# Side-chain swaps in a minibinder against a Brucellaceae type I antifreeze protein

The surface that the binder covered on its target, a type I antifreeze protein from Brucellaceae, ran from an arginine and a short loop across a largely nonpolar helix face to the edge of a strand. The binder was a 66-residue minibinder that met this surface with two helices. All structures here were predicted, and every judgement of binding was computed from their interfaces rather than measured.

Target sequence: MADPKFYLGMGCSSAVTYDELLPLAEEALTKGGCSRPDGIATLSTKRGNPAWVQLAVHYGCELRFFDASRLEDETPRLNSPSQETFKAVGCHGVAEAAALAAAGPNGHLVVGKIASARSTAALAMVPTFPL

Starting binder sequence: NMSEEEKKEEIKAKKELLNILFDIYVKVKKIADANGDSEEMRKIRKDLDAMNEYILEIYREIRELQ

A model of the two together, with the target as the first chain:
Amino acid sequence: MADPKFYLGMGCSSAVTYDELLPLAEEALTKGGCSRPDGIATLSTKRGNPAWVQLAVHYGCELRFFDASRLEDETPRLNSPSQETFKAVGCHGVAEAAALAAAGPNGHLVVGKIASARSTAALAMVPTFPL
Amino acid sequence: NMSEEEKKEEIKAKKELLNILFDIYVKVKKIADANGDSEEMRKIRKDLDAMNEYILEIYREIRELQ
């Protein structure tokens, strides 16, 4: 197996800062045994906050935004679905679902949802095969 | 048709620009948030939205060079 790909999914309040996102991202990556994600993904309503580009530049990786309906498609694969999240944003999880959506159908969660005061993170891995 | 060295220099320049834009964005947003919801602050918030769109475009350009 070639080196696997890792996808960091994150959720947050609208006012989150880069300095708040970075420590939680680092925690998820450490728990997943990787130093850098191949991509970062979050809910599309967060696109207006430049902290996401700043985080993606820090890791030198892909940045993707998914709307709530796309993230809701991932609900059967979530470790930690949340009715409160569904009421708030229209999907049962943001961090785990964004990680899985970015990883694709062959991905799986290697770090389930972790949280800080204003953000959540999860990590998905997808194996890659040579050729 | 850019050489690999030219690509590295261009990426470095774009990252430096992004760091400046991040700093300006944060400082201007802090001022706007402290001054409430006036017509002048709404114009500034629209300018911040436009700055974020520029940030996203610069990031896309970096990814295309890599």
């Amino acid at each position: 197996m070639a080196d696997p790909k890792f996808y960091l999914g994150m959720g947050c309040s609208s006012a989150v800062t880069y300095d708040e996102l970075l420590p939680l991202a680092e925690e998820a990556l450490t728990k997943g045994g990787c130093s850098r994600p191949d991509g970062i993904a979050t809910l599309s309503t967060k696109r207006g906050n430049p902290a996401w580009v700043q985080l993606a530049v820090h890791y030198g990786c892909e940045l993707r935004f998914f709307d709530a309906s796309r993230l809701e498609d991932e609900t059967p694969r979530l470790n930690s679905p949340s009715q409160e999240t569904f009421k708030a944003v229209g999907c049962h999880g943001v961090a785990e679902a964004a990680a899985l959506a970015a990883a694709g159908p062959n991905g799986h969660l290697v770090v389930g949802k972790i949280a800080s005061a204003r953000s959540t993170a999860a990590l998905a891995m997808v194996p890659t095969f040579p050729l | 048709n850019m050489s690999e060295e030219e690509k590295k220099e261009e990426i470095k320049a774009k990252k430096e620009l992004l760091n400046i834009l991040f700093d300006i964005y944060v400082k201007v947003k802090k001022i706007a948030d402290a001054n409430g919801d006036s017509e002048e602050m709404r114009k500034i918030r629209k300018d911040l939205d436009a700055m974020n769109e520029y940030i996203l475009e610069i990031y896309r350009e970096i990814r295309e060079l890599q």

On binder helix 1, F22 lay against target P50, V53 and Q54, and Y25 also met target P50. On helix 2, N52 hydrogen-bonded to the backbone of target R47, while E53 formed a salt bridge with its side chain. Binder I55, L56 and Y59 gathered around target V53, and binder R63 rested on target C61.

## 1. E16A, Y25W, V26R and R63M

With E16A, Y25W, V26R and R63M, predicted binding was stronger than for the starting design, and all four swaps were carried forward. On helix 1, W25 offered target P50 a larger ring, R26 grazed target Q54, and position 16 still had no lasting contact. On helix 2, uncharged M63 took over the contact with target C61. Binder Y59 also gained a hydrogen bond to the backbone of target L63. Better nonpolar packing may have helped, but no single swap could be credited.

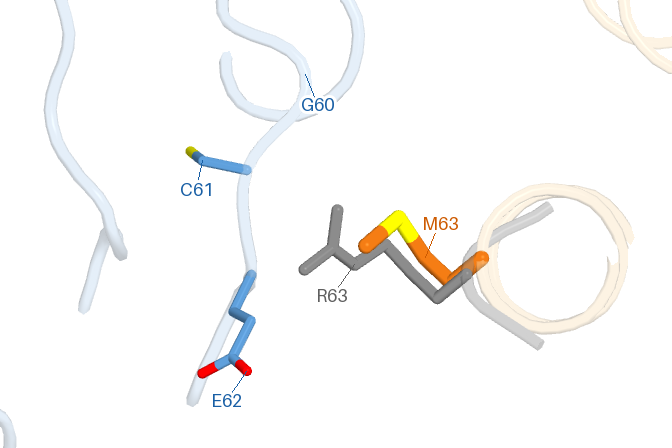
R63M beside target G60, C61 and E62, with the old side chain in gray, the new one in orange and target residues in blue. These views use one predicted model apiece and draw its polar contacts as dashes; the discussion ignores those that don't recur across predictions.

## 2. I55V and Y59S

The helix 2 swaps I55V and Y59S gave a far poorer predicted binder than the best design so far. Binder I55 had covered target P50 and V53, while Y59 had spanned target V53, A56, V57 and L63 and hydrogen-bonded to the target backbone. The new design could not be placed with confidence. Both replacements were smaller, so they probably left much of this nonpolar patch uncovered.

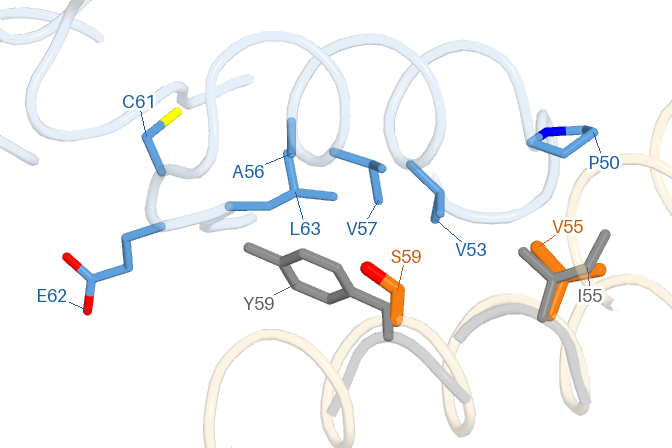
Y59S and I55V with target P50, V53, A56, V57 and L63.

## 3. L18V and W25M

Combining L18V and W25M on helix 1 was predicted to be very damaging. Binder L18 had only brushed target V53 and V57, whereas W25 had rested on target P50. No reliable pose emerged afterward. Aromatic faces pack well against proline, and a flexible methionine may have been a poor substitute, although an effect of the valine could not be excluded.

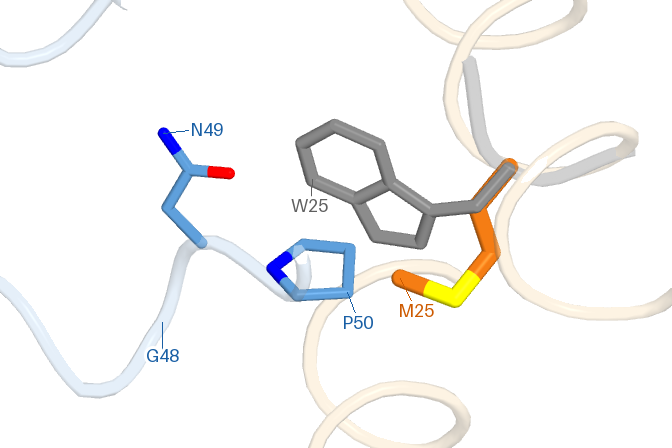
W25M near target G48, N49 and P50, with the variant laid onto the earlier design's pose.

## 4. W25Y and E53D

The design carrying W25Y and E53D ranked far lower. The restored tyrosine still met target P50, but binder D53 lost the salt bridge that glutamate had made with target R47. Aspartate has the same charge and is one carbon shorter, which suggested that reach mattered here. The smaller ring at binder position 25 may have added to the loss.

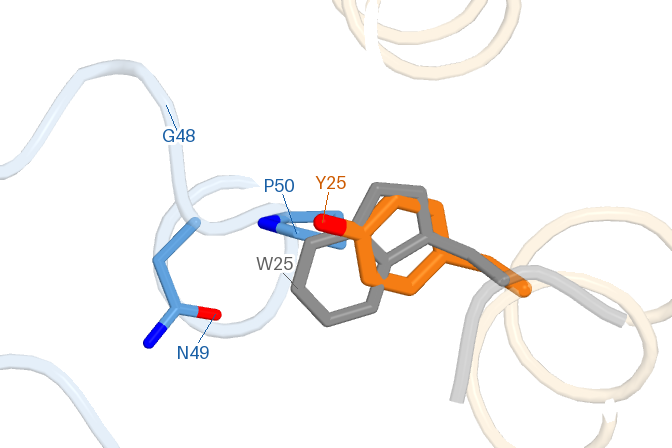
W25Y beside target G48, N49 and P50.

## 5. L18Q, N52Q, E53A and I55K

Predicted binding was much weaker after L18Q, N52Q, E53A and I55K. Binder N52 and E53 had held the backbone and side chain of target R47, I55 had lain on target P50 and V53, and L18 had been peripheral. The variant's position was uncertain. Alanine cannot form a salt bridge and lysine brings charge to a nonpolar contact, so either could have contributed.

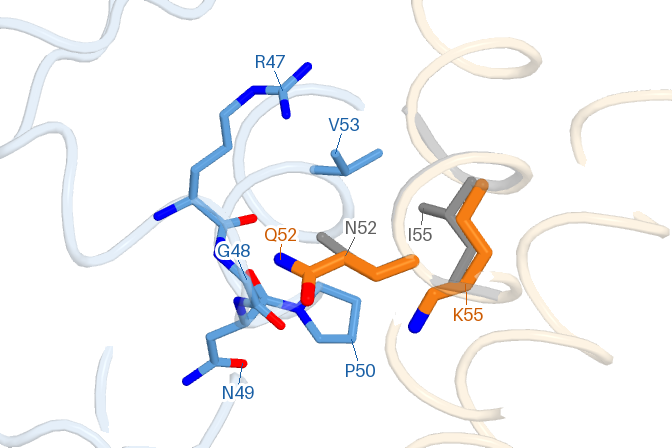
N52Q and I55K laid onto the earlier design's pose, near target R47, G48, P50 and V53.

## 6. F22N and M63F

Together, F22N and M63F were predicted to diminish binding sharply. Binder F22 had covered target P50, V53 and Q54, and M63 had touched target C61. No dependable complex was obtained with the replacements. A small amide may have supplied too little surface on helix 1, or a rigid ring may have fitted badly near the end of helix 2.

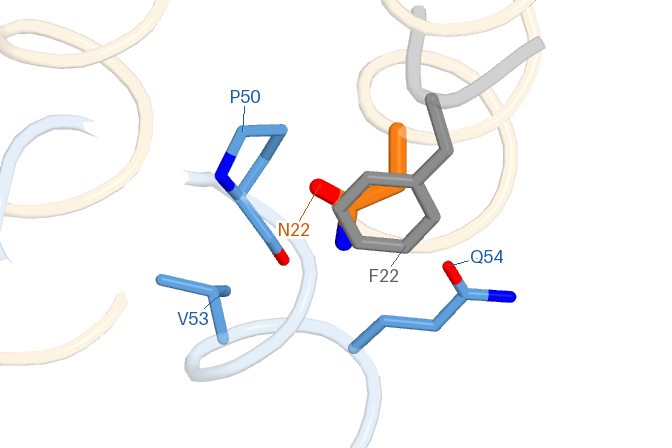
F22N with target P50, V53 and Q54.

## 7. F22Y and L56Y

The pair F22Y and L56Y was predicted to be advantageous, and this became the best design so far. On helix 2, leucine had contacted target R47 and V53. Binder Y56 kept both, extended to target L63 and F65, and hydrogen-bonded to the R47 backbone. On helix 1, Y22 retained target P50 and Q54, exchanged V53 for Y18 and A51, and hydrogen-bonded to the backbone of target Y18. Binder N19 also gained a hydrogen bond to target Q54. A ring tipped with a hydroxyl appeared to suit this mix of nonpolar side chains and accessible backbone, though the share of each tyrosine was unresolved.

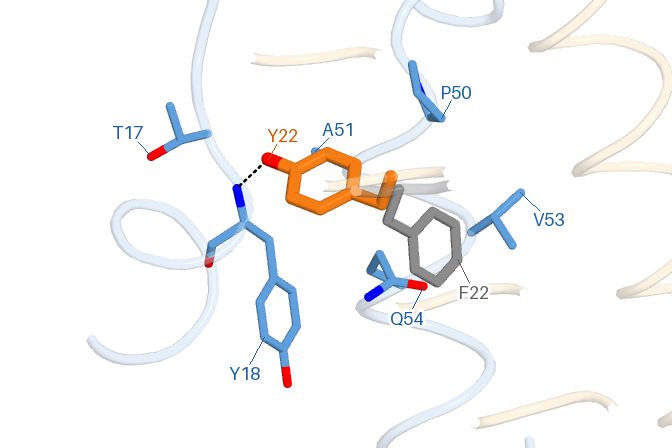
F22Y among target Y18, P50, A51, V53 and Q54.

## 8. L18F, E53I, Y59L and M63Q

Introducing L18F, E53I, Y59L and M63Q produced a much poorer predicted binder. It lacked a trustworthy pose, leaving only the earlier contacts as a guide. Isoleucine could not replace the salt bridge to target R47, and leucine lacked the hydroxyl of binder Y59, which had bonded to the backbone of target C61 and L63. These were plausible causes, although the two swaps at the rim may also have mattered.

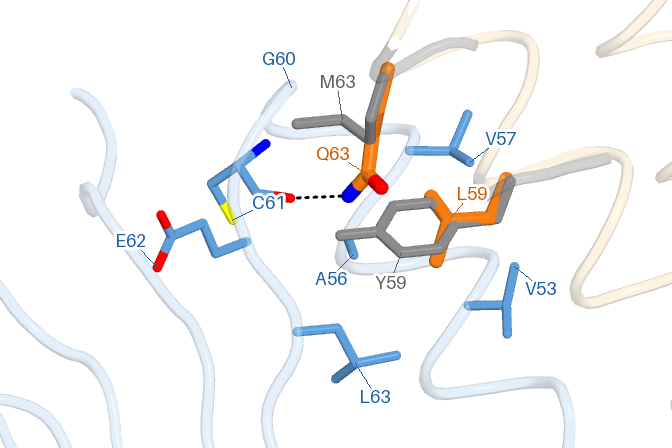
Y59L and M63Q with target V53, A56, V57, G60, C61 and L63.

## 9. N52D and Q66M

With N52D and Q66M, the design ranked lower than the best so far. Binder D52 formed a salt bridge with target R47 in place of asparagine's backbone hydrogen bond, and the terminal M66 settled against target G60, which glutamine had only skimmed. However, binder E53 lost its own salt bridge, and Y56 lost its hydrogen bond to target R47 and its contact with target L63. The new carboxylate may have competed for the arginine and disturbed the arrangement around it.

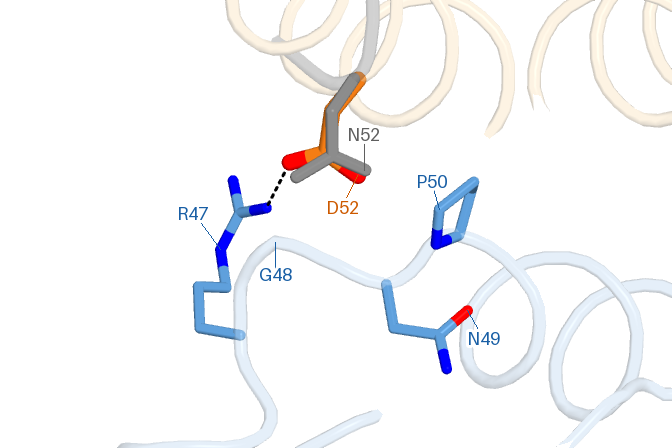
N52D beside target R47, G48, N49 and P50.

## 10. N52K and E53L

The adjacent swaps N52K and E53L made predicted binding far weaker. Both original residues had engaged target R47. The binder now adopted a different pose, with K52 against target V57 and L53 lacking a steady partner. Removing an acid and adding a positive charge probably made this part of helix 2 a poor match for the arginine.

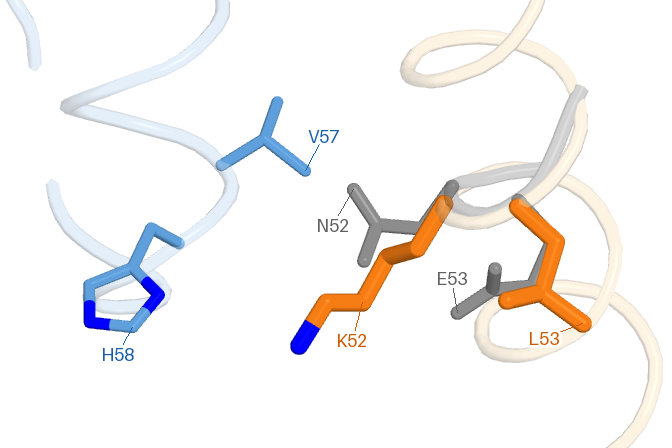
N52K and E53L near target V57 and H58, with the old binder laid onto the new pose.

## 11. L18I and Y22N

On helix 1, L18I with Y22N was predicted to diminish binding. Binder I18 met target V53 more fully than leucine had. N22 stayed against target P50 and Q54 and hydrogen-bonded to the P50 backbone, but lacked tyrosine's contacts with target Y18 and A51. Binder R26 gained a hydrogen bond to target N49, while Y56 lost its bond to target R47. The new polar contacts apparently did not make up for the missing ring.

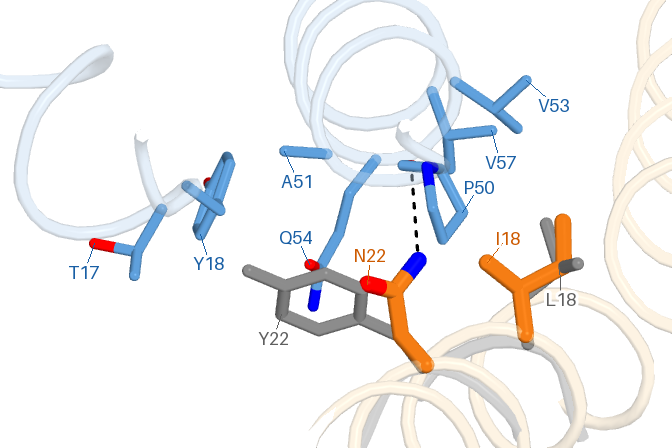
Y22N and L18I with target Y18, P50, A51, V53, Q54 and V57.

## 12. R26N and R60D

The swaps R26N and R60D were predicted to boost binding, and both were kept. Binder R26 on helix 1 had made only glancing contact with target T17, R60 on helix 2 had no steady partner, and neither replacement had one. Elsewhere, binder Y56 gained a hydrogen bond to the backbone of target N49, Y22 left target Y18 and met V53, and N19 lost its bond to target Q54. These contacts did not clearly explain the gain. Less positive charge on the binder may have eased its approach to target R47.

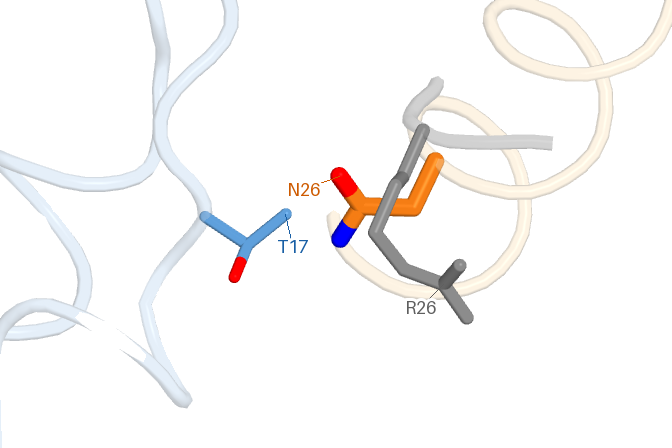
R26N shown with target T17.

## 13. W25F and Y59E

A design with W25F and Y59E ranked far below the best so far. The binder moved to another surface, where F25 met target A115, S116 and A117 instead of P50. Binder E59 hydrogen-bonded to target S13 and formed a salt bridge with target R118. A carboxylate was probably ill suited to the nonpolar patch around target V53 and L63 that tyrosine had occupied.

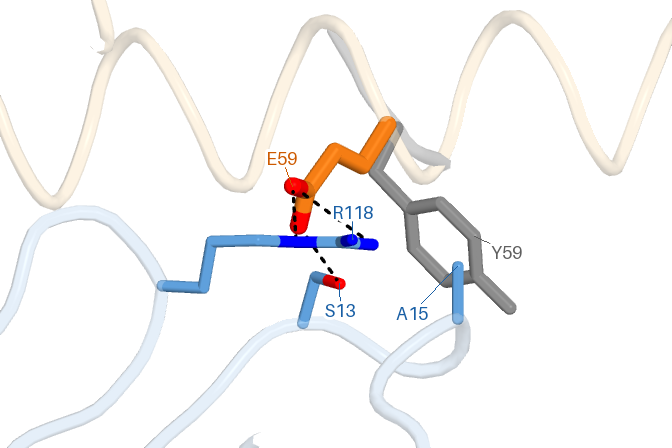
Y59E near target S13, A15 and R118, with the old binder laid onto the new pose.

## 14. K15L and Y22Q

Pairing K15L with Y22Q on helix 1 was predicted to be severely damaging. Binder L15 touched target V57, as lysine had. Q22 kept target Q54 and hydrogen-bonded to the backbone of target P50, but no longer covered V53. Binder Y56 also lost its hydrogen bond to target R47, and M63 left target C61. As in design 11, an amide at position 22 accompanied losses on the other helix, suggesting that the ring helped seat the whole binder.

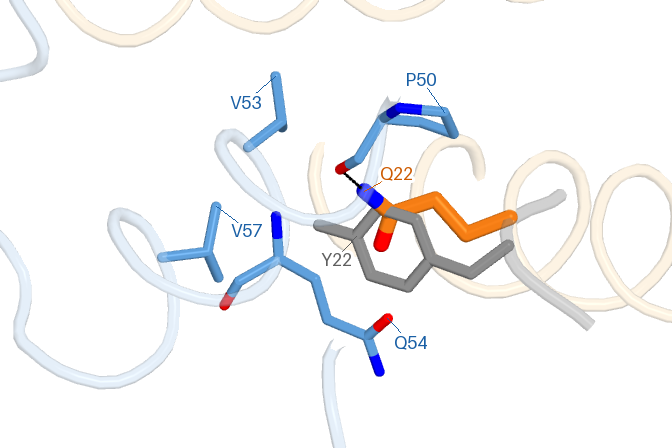
Y22Q beside target P50, V53, Q54 and V57.

## 15. Y56N and M63E

After Y56N and M63E on helix 2, predicted binding was much weaker. Binder Y56 had lain against target R47, V53 and F65 and bonded to the backbone of R47 and N49, while M63 had rested on target C61. The variant had no well-defined placement. Asparagine was probably too short to span the tyrosine's site, and glutamate may have been unfavorable near target E62.

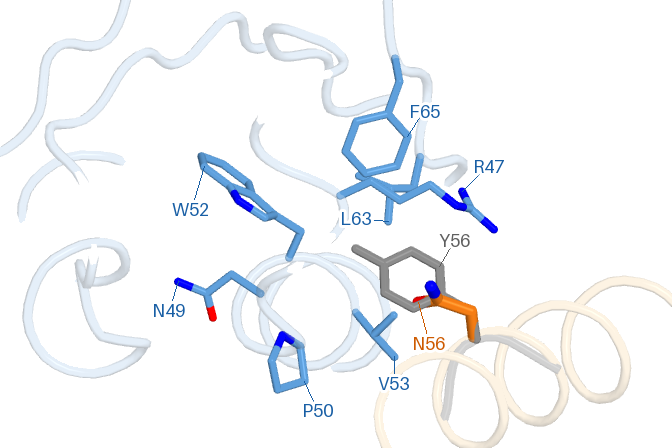
Y56N laid onto the earlier design's pose, among target R47, N49, V53, L63 and F65.

## 16. L18R, N52Y, Y56R and M63F

The combination of L18R, N52Y, Y56R and M63F yielded a far poorer predicted binder. Binder N52 and Y56 had both hydrogen-bonded to target R47, while L18 and M63 had sat at the edge of the interface. No convincing pose remained. Arginine at position 56 may have repelled target R47, and tyrosine at position 52 may have crowded the loop at target G48, but the four effects could not be separated.

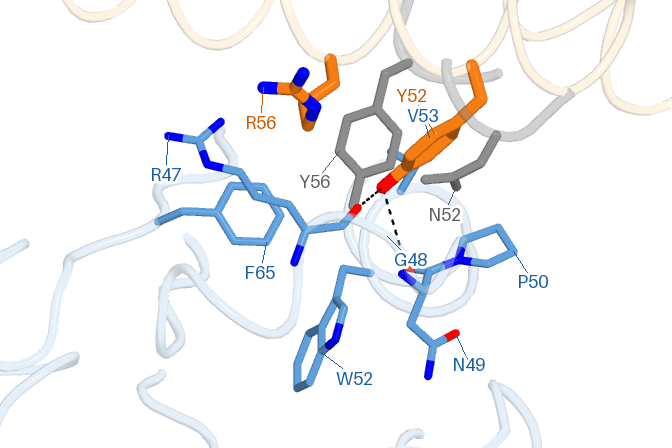
Y56R and N52Y with target R47, G48, N49, V53 and F65.

## The final design

Design 12 was the best overall and ranked far higher than the start. It carried E16A, Y25W and R63M from design 1, F22Y and L56Y from design 7, and its own N26 and D60.

Final binder sequence: NMSEEEKKEEIKAKKALLNILYDIWNKVKKIADANGDSEEMRKIRKDLDAMNEYIYEIYDEIMELQ

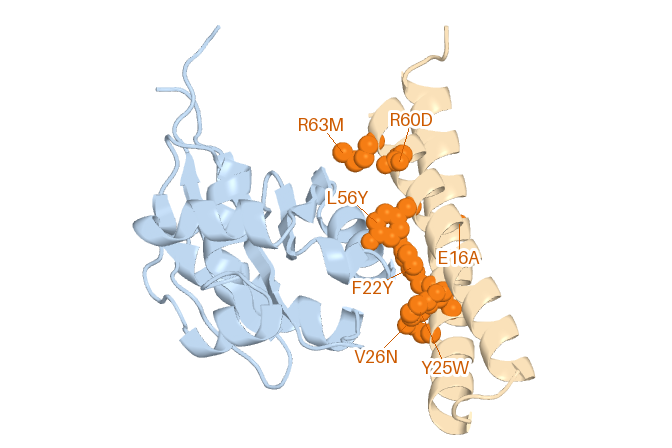
The whole final complex, with the target in pale blue, the binder in pale orange and side chains that differ from the start as orange spheres.

## What this target wants from a binder

Because swaps were always made in groups, the preference at each position was an inference. The predictions favored aromatic side chains over the nonpolar surface around target P50 and V53. Tyrosines at binder positions 56 and 59 combined packing with hydrogen bonds to the target backbone, while Y22 and W25 covered the patch from helix 1. Nonpolar I55 sat against the same two target residues, and K15 and M63 lined the rim. At target R47, the predictions favored a neutral asparagine at binder position 52 for the backbone and a glutamate at position 53 long enough to reach the charge.

The predictions disfavored designs that replaced these rings with nonaromatic side chains, shortened or charged binder I55, altered N52 or E53, or brought positive charge toward target R47. A new hydrogen bond or salt bridge was not enough to improve predicted binding when it came at the expense of aromatic packing or the existing contacts with that arginine.